Designing a minibinder against a Kineosporiaceae condensation domain-containing protein

The target is a condensation domain-containing protein from Kineosporiaceae, possibly just one domain of it: MGSESLPLWSVTLTVAGEAVDVCEVRAALDRLLAQHPFLSSVRYSATRAELRYWDEARDVDDAAAMALRLWPEHRVSAGLPAWSVAGLEVVDRATVEHRAQATGRHRRGLSARRPRTLDLIGDIAPW

The starting binder has 71 residues: DADRRELESIERALARMRVTFQAALREAVDAGASEGEVSLVAMDAFEKGKDEYRRLYRRYPELRRILAARQ

Structure prediction before any mutation:
Amino acid sequence: MGSESLPLWSVTLTVAGEAVDVCEVRAALDRLLAQHPFLSSVRYSATRAELRYWDEARDVDDAAAMALRLWPEHRVSAGLPAWSVAGLEVVDRATVEHRAQATGRHRRGLSARRPRTLDLIGDIAPW
Amino acid sequence: DADRRELESIERALARMRVTFQAALREAVDAGASEGEVSLVAMDAFEKGKDEYRRLYRRYPELRRILAARQ
Repeated sequence: MGSESLPLWSVTLTVAGEAVDVCEVRAALDRLLAQHPFLSSVRYSATRAELRYWDEARDVDDAAAMALRLWPEHRVSAGLPAWSVAGLEVVDRATVEHRAQATGRHRRGLSARRPRTLDLIGDIAPW
Repeated sequence: DADRRELESIERALARMRVTFQAALREAVDAGASEGEVSLVAMDAFEKGKDEYRRLYRRYPELRRILAARQ
């Protein structure tokens, strides 16, 4: 009987490495998504991928350790390239809520770099 | 056989979870939600589905390995 009430963490994991045919990267990411239905965003190129998802963990250290421990398993099972971790962000619910409240709807802040946030529909997209 | 049928059943269950999840996120995006608001929708969906997902996910890699070894 495990704990039922662990805190939730938003994880962003970036992996990168030697260039691979982008179509093969996409196909591998499709296989990953079939095994991990709660990925909320996947971005990729020939040399890197960025994955976003929520996980539960006792604290931020455990959430980070889980992300780093599970990456090799996901890579093998989905046939992803032998890329390594290039970045990791783990934030709690309160931080996500704070960021969401900070979003203005005034025209002054909408144009910068056409944020990829408008592409977050739980799908895979090239960078 | 029975192992293959179980694998296919798990794959279908995961696909259904994915479709439901994507629909919730798309609904939020269509309603004008910000990136942070969409992330909170994703959180809610994960919390509701996490136990079933973990059960299916743990069994799925083992089944794939077993079936691959038979070929």

Every structure and outcome here comes from computer prediction, not from measurement.

What happens when the binder takes F21I in helix 1 and L40N, M43V and K50N in helix 2? F21 rests on target F38, L39 and S40, L40 on target V96 and E97, and M43 on target L8, W54 and R93, while K50 forms a salt bridge with target E56. Predicted affinity is much lower, so the starting design remains the baseline. The variant has no reliable placement, perhaps because it gives up hydrophobic bulk and a charge pair together.

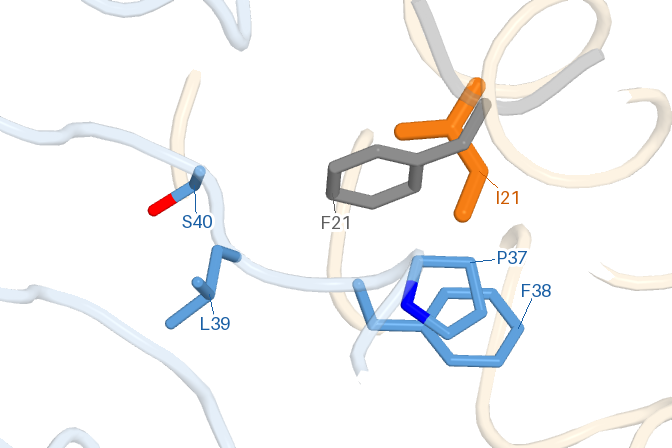
F21I overlaid on the earlier pose near target P37, F38, L39 and S40, with the old side chain gray, the new one orange and target residues blue. Only one of the repeated predictions is pictured each time, with dashes for its possible hydrogen bonds; the description keeps to bonds found in a majority of the models.

How do F21Y, F46L, G49R and Y57A fare? In helix 2, F46 lies against target L8, F38, W54 and D55, G49 grazes target F38, and Y57 brushes target Q35 and H74. The set is predicted to be strongly deleterious. Y21 adds a hydrogen bond to the target's F38 backbone, but L46 reaches only F38 and W54, and the binder shifts. R49 now presses on F38, possibly where there is little room.

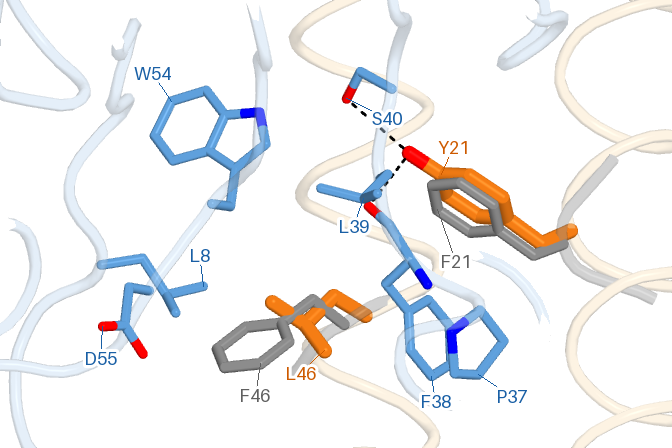
F21Y and F46L with target L8, F38, S40 and W54.

What about D3Y and V29I in helix 1, together with M43A? D3 has no lasting contact, V29 skims target L118, and M43 spans target L8, W54 and R93. The modelled interaction gets stronger, and all three changes enter the baseline. I29 packs against target L118 and I121, A43 keeps only W54, and Y3 makes no steady contact. Binder L40 and D44 now engage target R93, D44 through a salt bridge, so the smaller alanine may free that arginine for its neighbours.

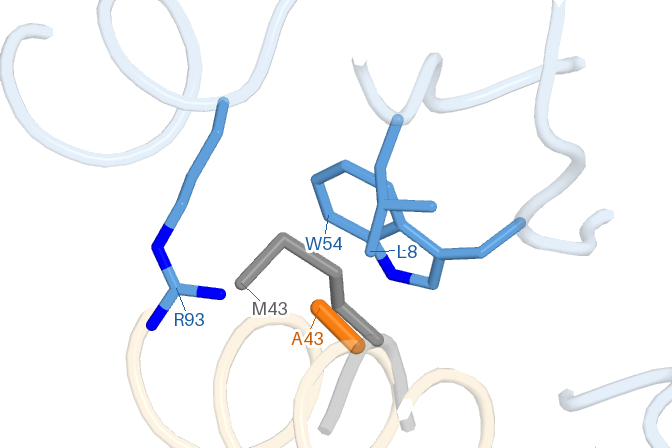
M43A with target L8, W54 and R93.

Next, what do A33T, E35K, A43S and R64F do? A33, in the loop between the helices, has no steady partner. In helix 2, E35 pairs with target R52, A43 touches target W54, and R64 grazes target S77. This variant is expected to be a far weaker binder and cannot be placed with confidence. A lysine facing R52 would turn attraction into repulsion, a plausible contributor.

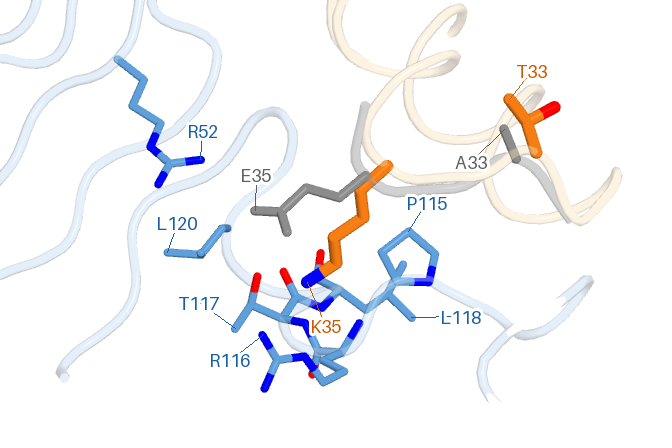
E35K and A33T overlaid on the earlier pose near target R52, T117 and L118.

How does helix 2 respond to L40H, D44S, E47Y and R54Q? L40 covers target R93, V96 and E97, E47 leans on target L8, and D44 and R54 form salt bridges with target R93 and E56, respectively. The round is predicted to weaken binding greatly. H40 hydrogen bonds to R93 and E97 but leaves V96, and both salt bridges go, as does binder E35's link to target R52. The new hydrogen bonds apparently cannot replace the lost packing and charge pairs.

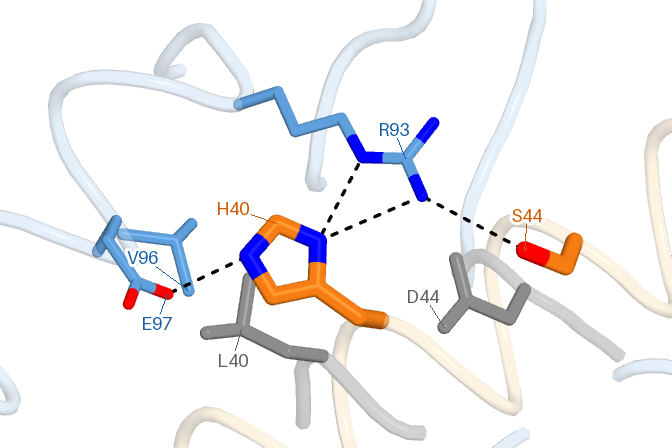
L40H and D44S with target R93, V96 and E97.

What comes of F21Y, L25V and A43L? In helix 1, F21 sits on target F38 and S40, and L25 on target S40 and I121, while A43 in helix 2 meets target W54. Predicted affinity is far lower. Y21 gains hydrogen bonds to the target backbone, but the shorter V25 loses its packing. L43 reaches target L8 and R93 as methionine did, and binder L40 and D44 lose R93, which suggests competition for that arginine.

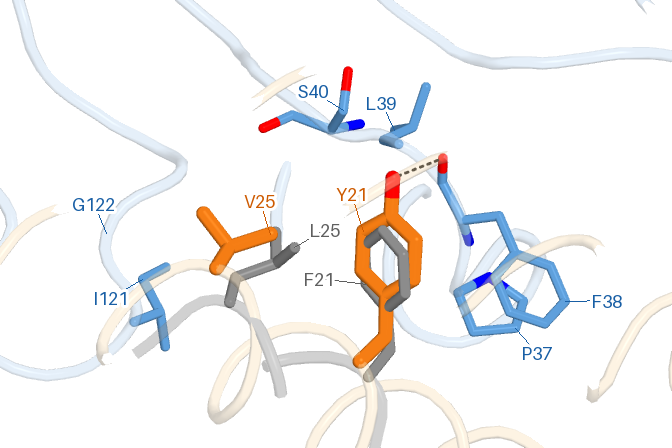
F21Y and L25V with target F38, S40, I121 and G122.

What if the changes are I29R, A33R and L40A? I29 contacts target L118 and I121, loop residue A33 is free, and L40 lies over target R93, V96 and E97. The modelled interaction gets much weaker. R29 finds a salt bridge with target D123, but A40 hardly reaches R93 and the binder moves. Losing two hydrophobic contacts probably outweighs one new charge pair.

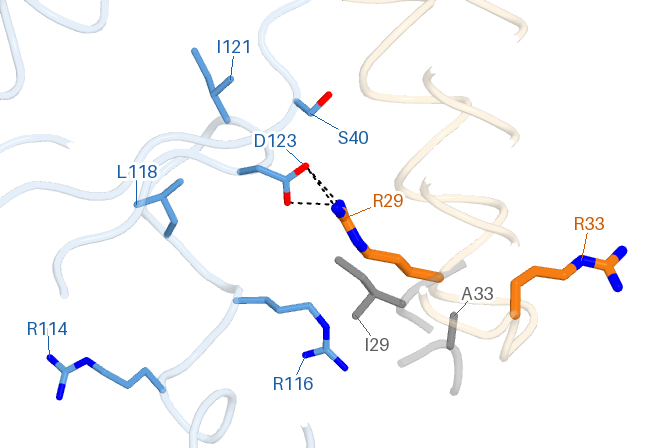
I29R and A33R with target L118, I121 and D123.

Where do R18F, A42L and D44N lead? R18 in helix 1 lies along target L33 and P37, A42 in helix 2 grazes target S40 and W54, and D44 pairs with target R93. They are predicted to be highly deleterious. F18 and L42 both reach target I121, N44 keeps only a hydrogen bond to R93, and binder F21 leaves target S40. The added bulk may be what displaces the binder.

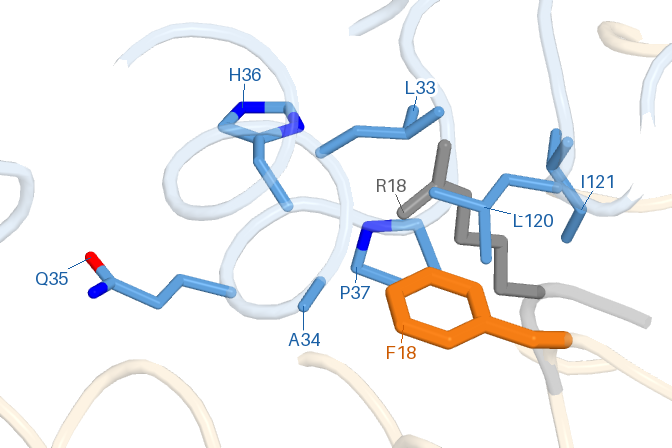
R18F with target L33, P37 and I121.

What is the effect of M17R, F21N, A45G and Y53M? M17 in helix 1 touches target P37, F21 covers target F38 and S40, and A45 skims F38. Y53 in helix 2 packs against target P37 and F38 and hydrogen bonds to target H36 and the Q35 backbone. A much weaker binder is expected. The pose changes, R17 and M53 have no steady contact, and N21 barely reaches the target. This exposed stretch of target loop seems to need nonpolar cover, especially from rings.

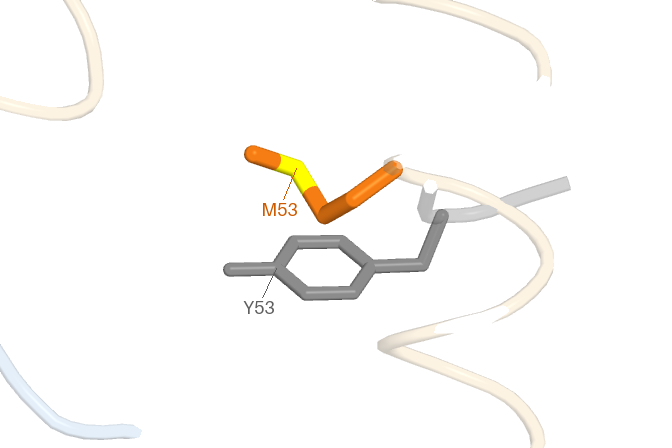
Y53M, with the old binder overlaid on the new pose and no target residue close enough to draw.

How do the loop changes G32M and A33L fare alongside Y60L in helix 2? Neither loop residue has a steady target contact, and Y60 rests on target Q35. Binding is predicted to weaken sharply, and no dependable pose emerges. The contacts explain little here, though glycine may allow a turn that methionine resists.

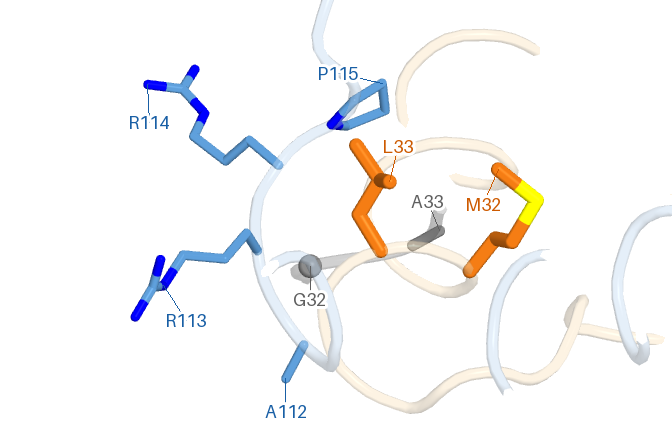
G32M and A33L overlaid on the earlier pose near target A112, R113, R114 and P115.

What follows from L14S, M17L and R54Q? L14 and M17 in helix 1 both contact target P37, and R54 pairs with target E56. Predicted affinity is again much lower. L17 keeps P37, but S14 trades it for a hydrogen bond to the target's A34 backbone, and Q54 scarcely meets E56. Binder Y53 also loses its bond to target Q35. A small polar residue at 14 may leave this loop poorly covered.

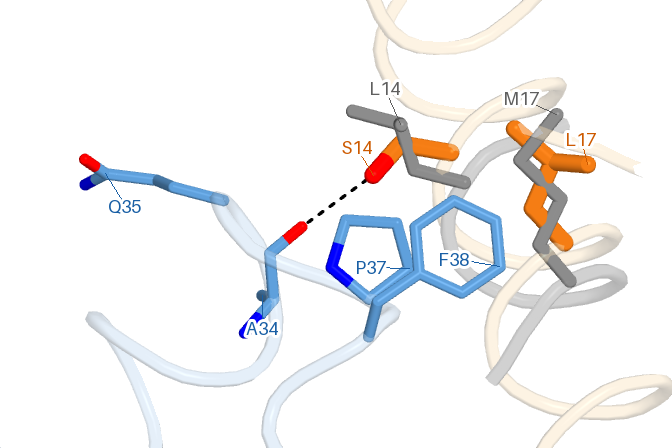
L14S and M17L with target A34, Q35, P37 and F38.

And R18Q, F46L and E47A? R18 touches target L33 and P37, F46 spans target L8, F38, W54 and D55, and E47 also meets L8. The combination is predicted to be severely deleterious. Q18 swaps L33 for target I121, L46 loses L8, A47 only brushes it, and the binder shifts. Shortening three contacting side chains likely loosens the fit.

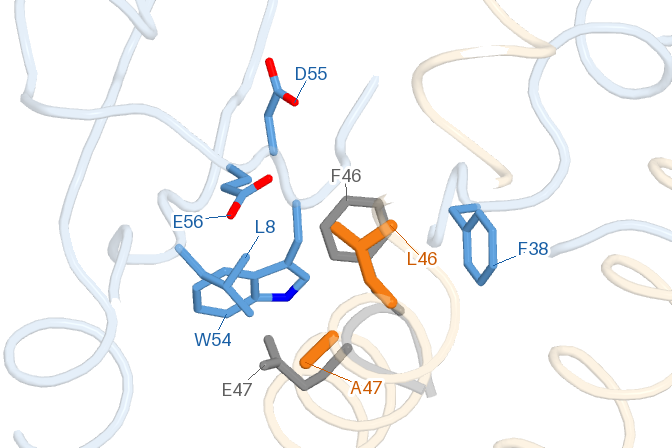
F46L and E47A with target L8, F38, W54 and D55.

What do E47Y, G49W and Y53K do to helix 2? E47 touches target L8, G49 grazes target F38, and Y53 holds the target stretch from Q35 to F38. The modelled interaction becomes far weaker. W49 packs onto F38, but K53 has no steady partner, and in the altered pose binder L14 and M17 leave target P37. Bulk at 49 may push the binder off this loop just as the ring at 53 is removed.

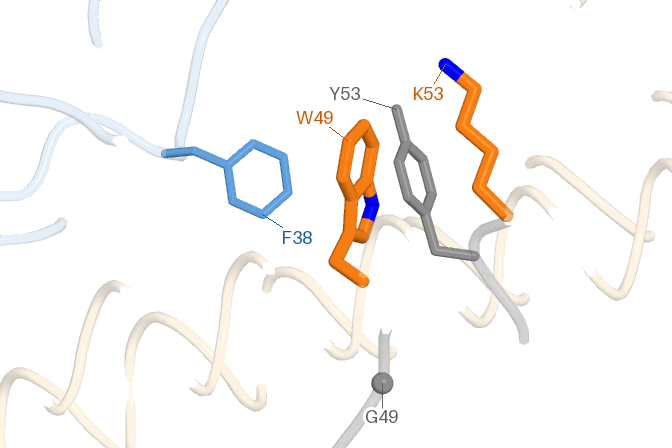
Y53K and G49W near target F38, with the old binder overlaid on the new pose.

How does the baseline take A33T, S39A, L40M and D44L? A33 is free, S39 in helix 2 hydrogen bonds to target W54 through both backbone and side chain, L40 covers target R93, V96 and E97, and D44 pairs with R93. Predicted affinity is lower, though the drop is less severe than the earlier ones. M40 keeps leucine's partners and adds W54, but A39 retains only the backbone bond and L44 has no steady contact. The missing polar links are a likely cost.

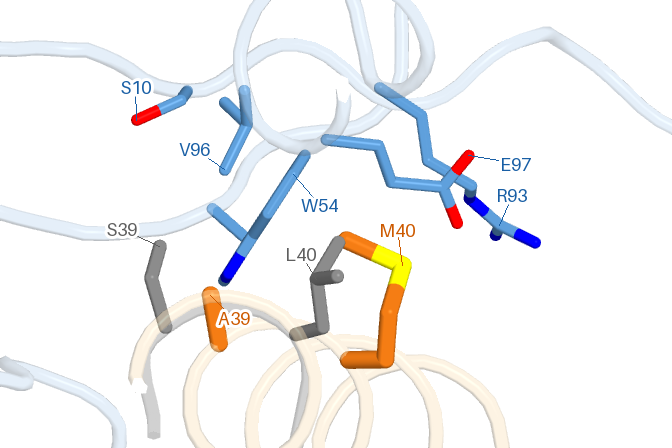
L40M and S39A with target W54, R93, V96 and E97.

What results from S39N, A43W, A45E and G49N, all in helix 2? S39 and A43 contact target W54, while A45 and G49 lightly touch target F38. The variant is expected to be a much weaker binder. W43 spreads widely, including over target L8, W54 and R93, yet N39 loses the W54 bonds and binder M17, R18 and F21 lose their packing on target P37 or F38. Tryptophan may act as a wedge that tips the binder out of position.

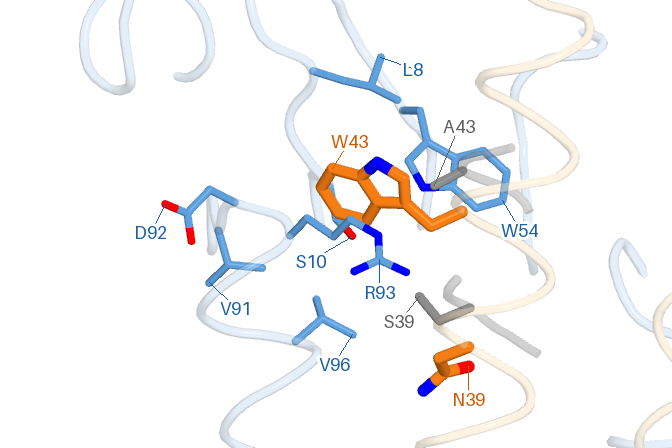
A43W and S39N with target L8, S10, W54, R93 and V96.

What happens with L14F, Y53H, P61V and R70Q? L14 touches target P37, Y53 holds target Q35 through F38, and P61 and R70, late in helix 2, have no steady contact. The round is predicted to be beneficial, and all four changes join the baseline. F14 packs against target Q35, while H53 keeps the Q35 backbone bond and lies against H36, P37 and F38. V61 and Q70 make no lasting contact, although removing a proline could steady the helix. No single change can be credited.

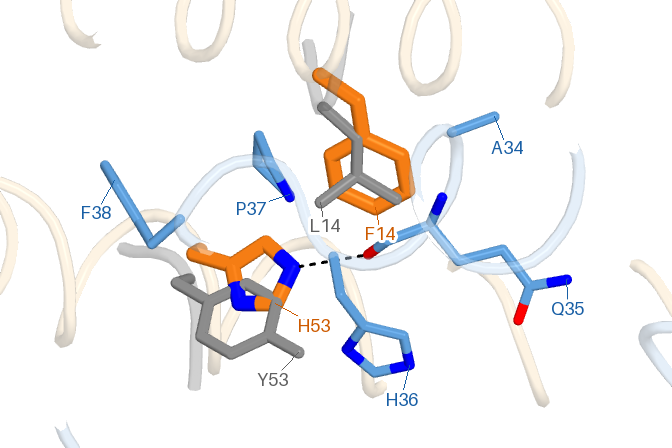
Y53H and L14F with target Q35, H36, P37 and F38.

How do E27R, S39E, F46W and H53Y compare with this baseline? E27 in helix 1 is free, S39 bonds to target W54, F46 spans target L8, F38, W54 and D55, and H53 holds the target's Q35 to F38 stretch. The set is predicted to be neutral and is not carried forward. E39 keeps the backbone bond to W54 and adds a salt bridge with target R52, W46 keeps all of phenylalanine's partners but L8, and Y53 regains its bond to target H36. These alternatives appear tolerated, though gains and losses could be cancelling.

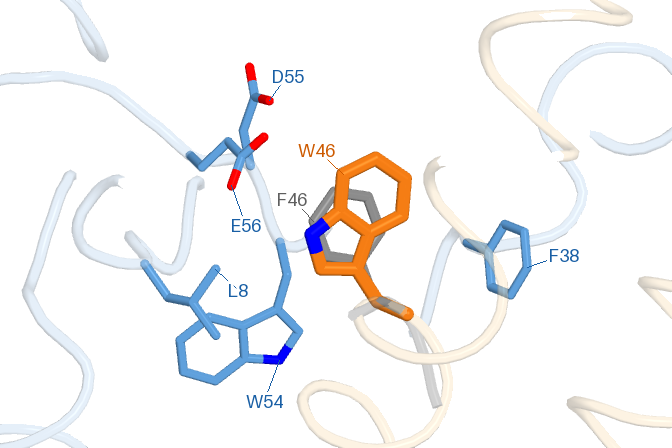
F46W with target L8, F38, W54 and D55.

What about F14L, S39A, R54E and Y57G? F14 rests on target Q35, S39 bonds to target W54, R54 now only brushes target E56, and Y57 packs against target H36 and hydrogen bonds to target H74. These changes are predicted to weaken binding substantially. The binder moves, and none of the four new residues makes more than a glancing contact. E54 may be repelled by E56, while glycine removes a ring and could destabilize helix 2.

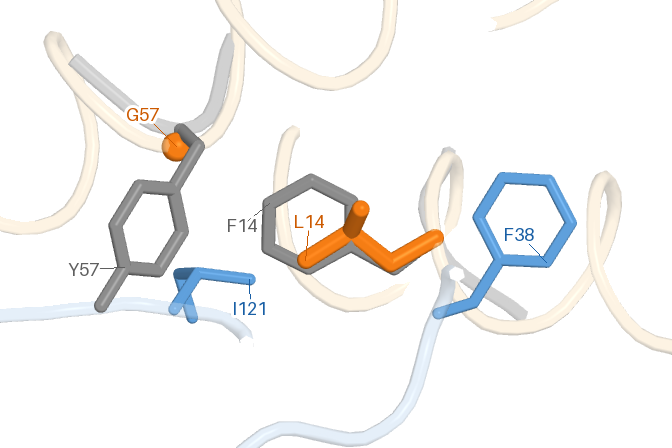
F14L and Y57G near target F38 and I121, with the old binder overlaid on the new pose.

What do F21V, S34E and E35Y bring? F21 covers target F38, L39 and S40, loop residue S34 grazes target R107, and E35 pairs with target R52. The modelled interaction gets weaker. E34 gains a salt bridge with R107, but Y35 replaces the R52 charge pair with a hydrogen bond and packing, and V21 reaches only F38. The new contacts seem not to repay those losses.

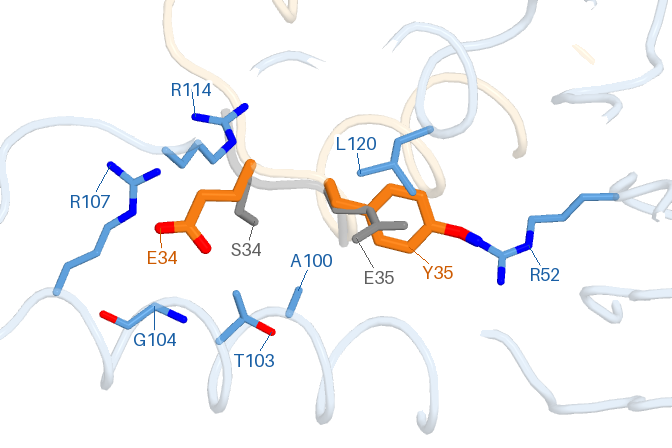
E35Y and S34E with target R52, G104, R107 and L120.

The best design carries D3Y, L14F, V29I, M43A, Y53H, P61V and R70Q. It has a confidently modelled interface and is expected to be a far stronger binder than the start: DAYRRELESIERAFARMRVTFQAALREAIDAGASEGEVSLVAADAFEKGKDEHRRLYRRYVELRRILAAQQ

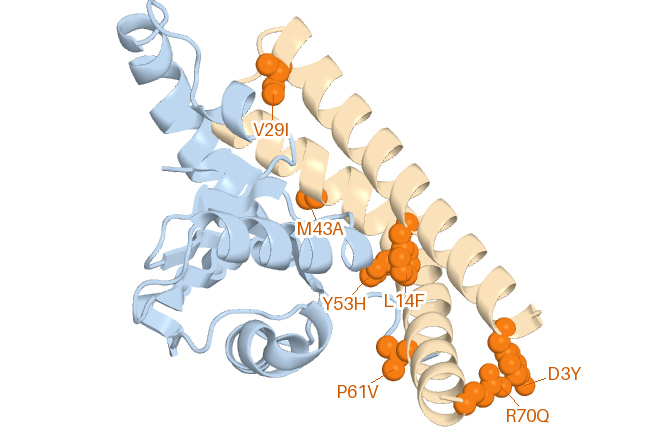
The final complex, with the target pale blue, the binder pale orange and side chains that differ from the start as orange spheres.

So what does this target want from a binder? Since changes always come in groups, each preference is an inference. The predictions favor covering the target stretch from Q35 to S40 with phenylalanine at binder position 21, hydrophobic residues at 14 and 17, and arginine at 18, which hydrogen bonds to the target backbone. At 53 they favor histidine or tyrosine, rings that can also bond to the backbone of target Q35. Binder L25 covers target I121, and binder Y57 and Y60 extend the contact to target H36, H74 and Q35.

Around target W54, the predictions favor a large aromatic at binder position 46, alanine at 43, serine or possibly glutamate at 39, and leucine at 40 against target R93, V96 and E97. Matching charges complete the interface, with binder E35 facing target R52, D44 facing target R93, and K50 facing target E56. They argue against replacing binder G49, putting leucine or tryptophan at 43, removing the rings at 21, 46 or 53, and reversing the charge at 35.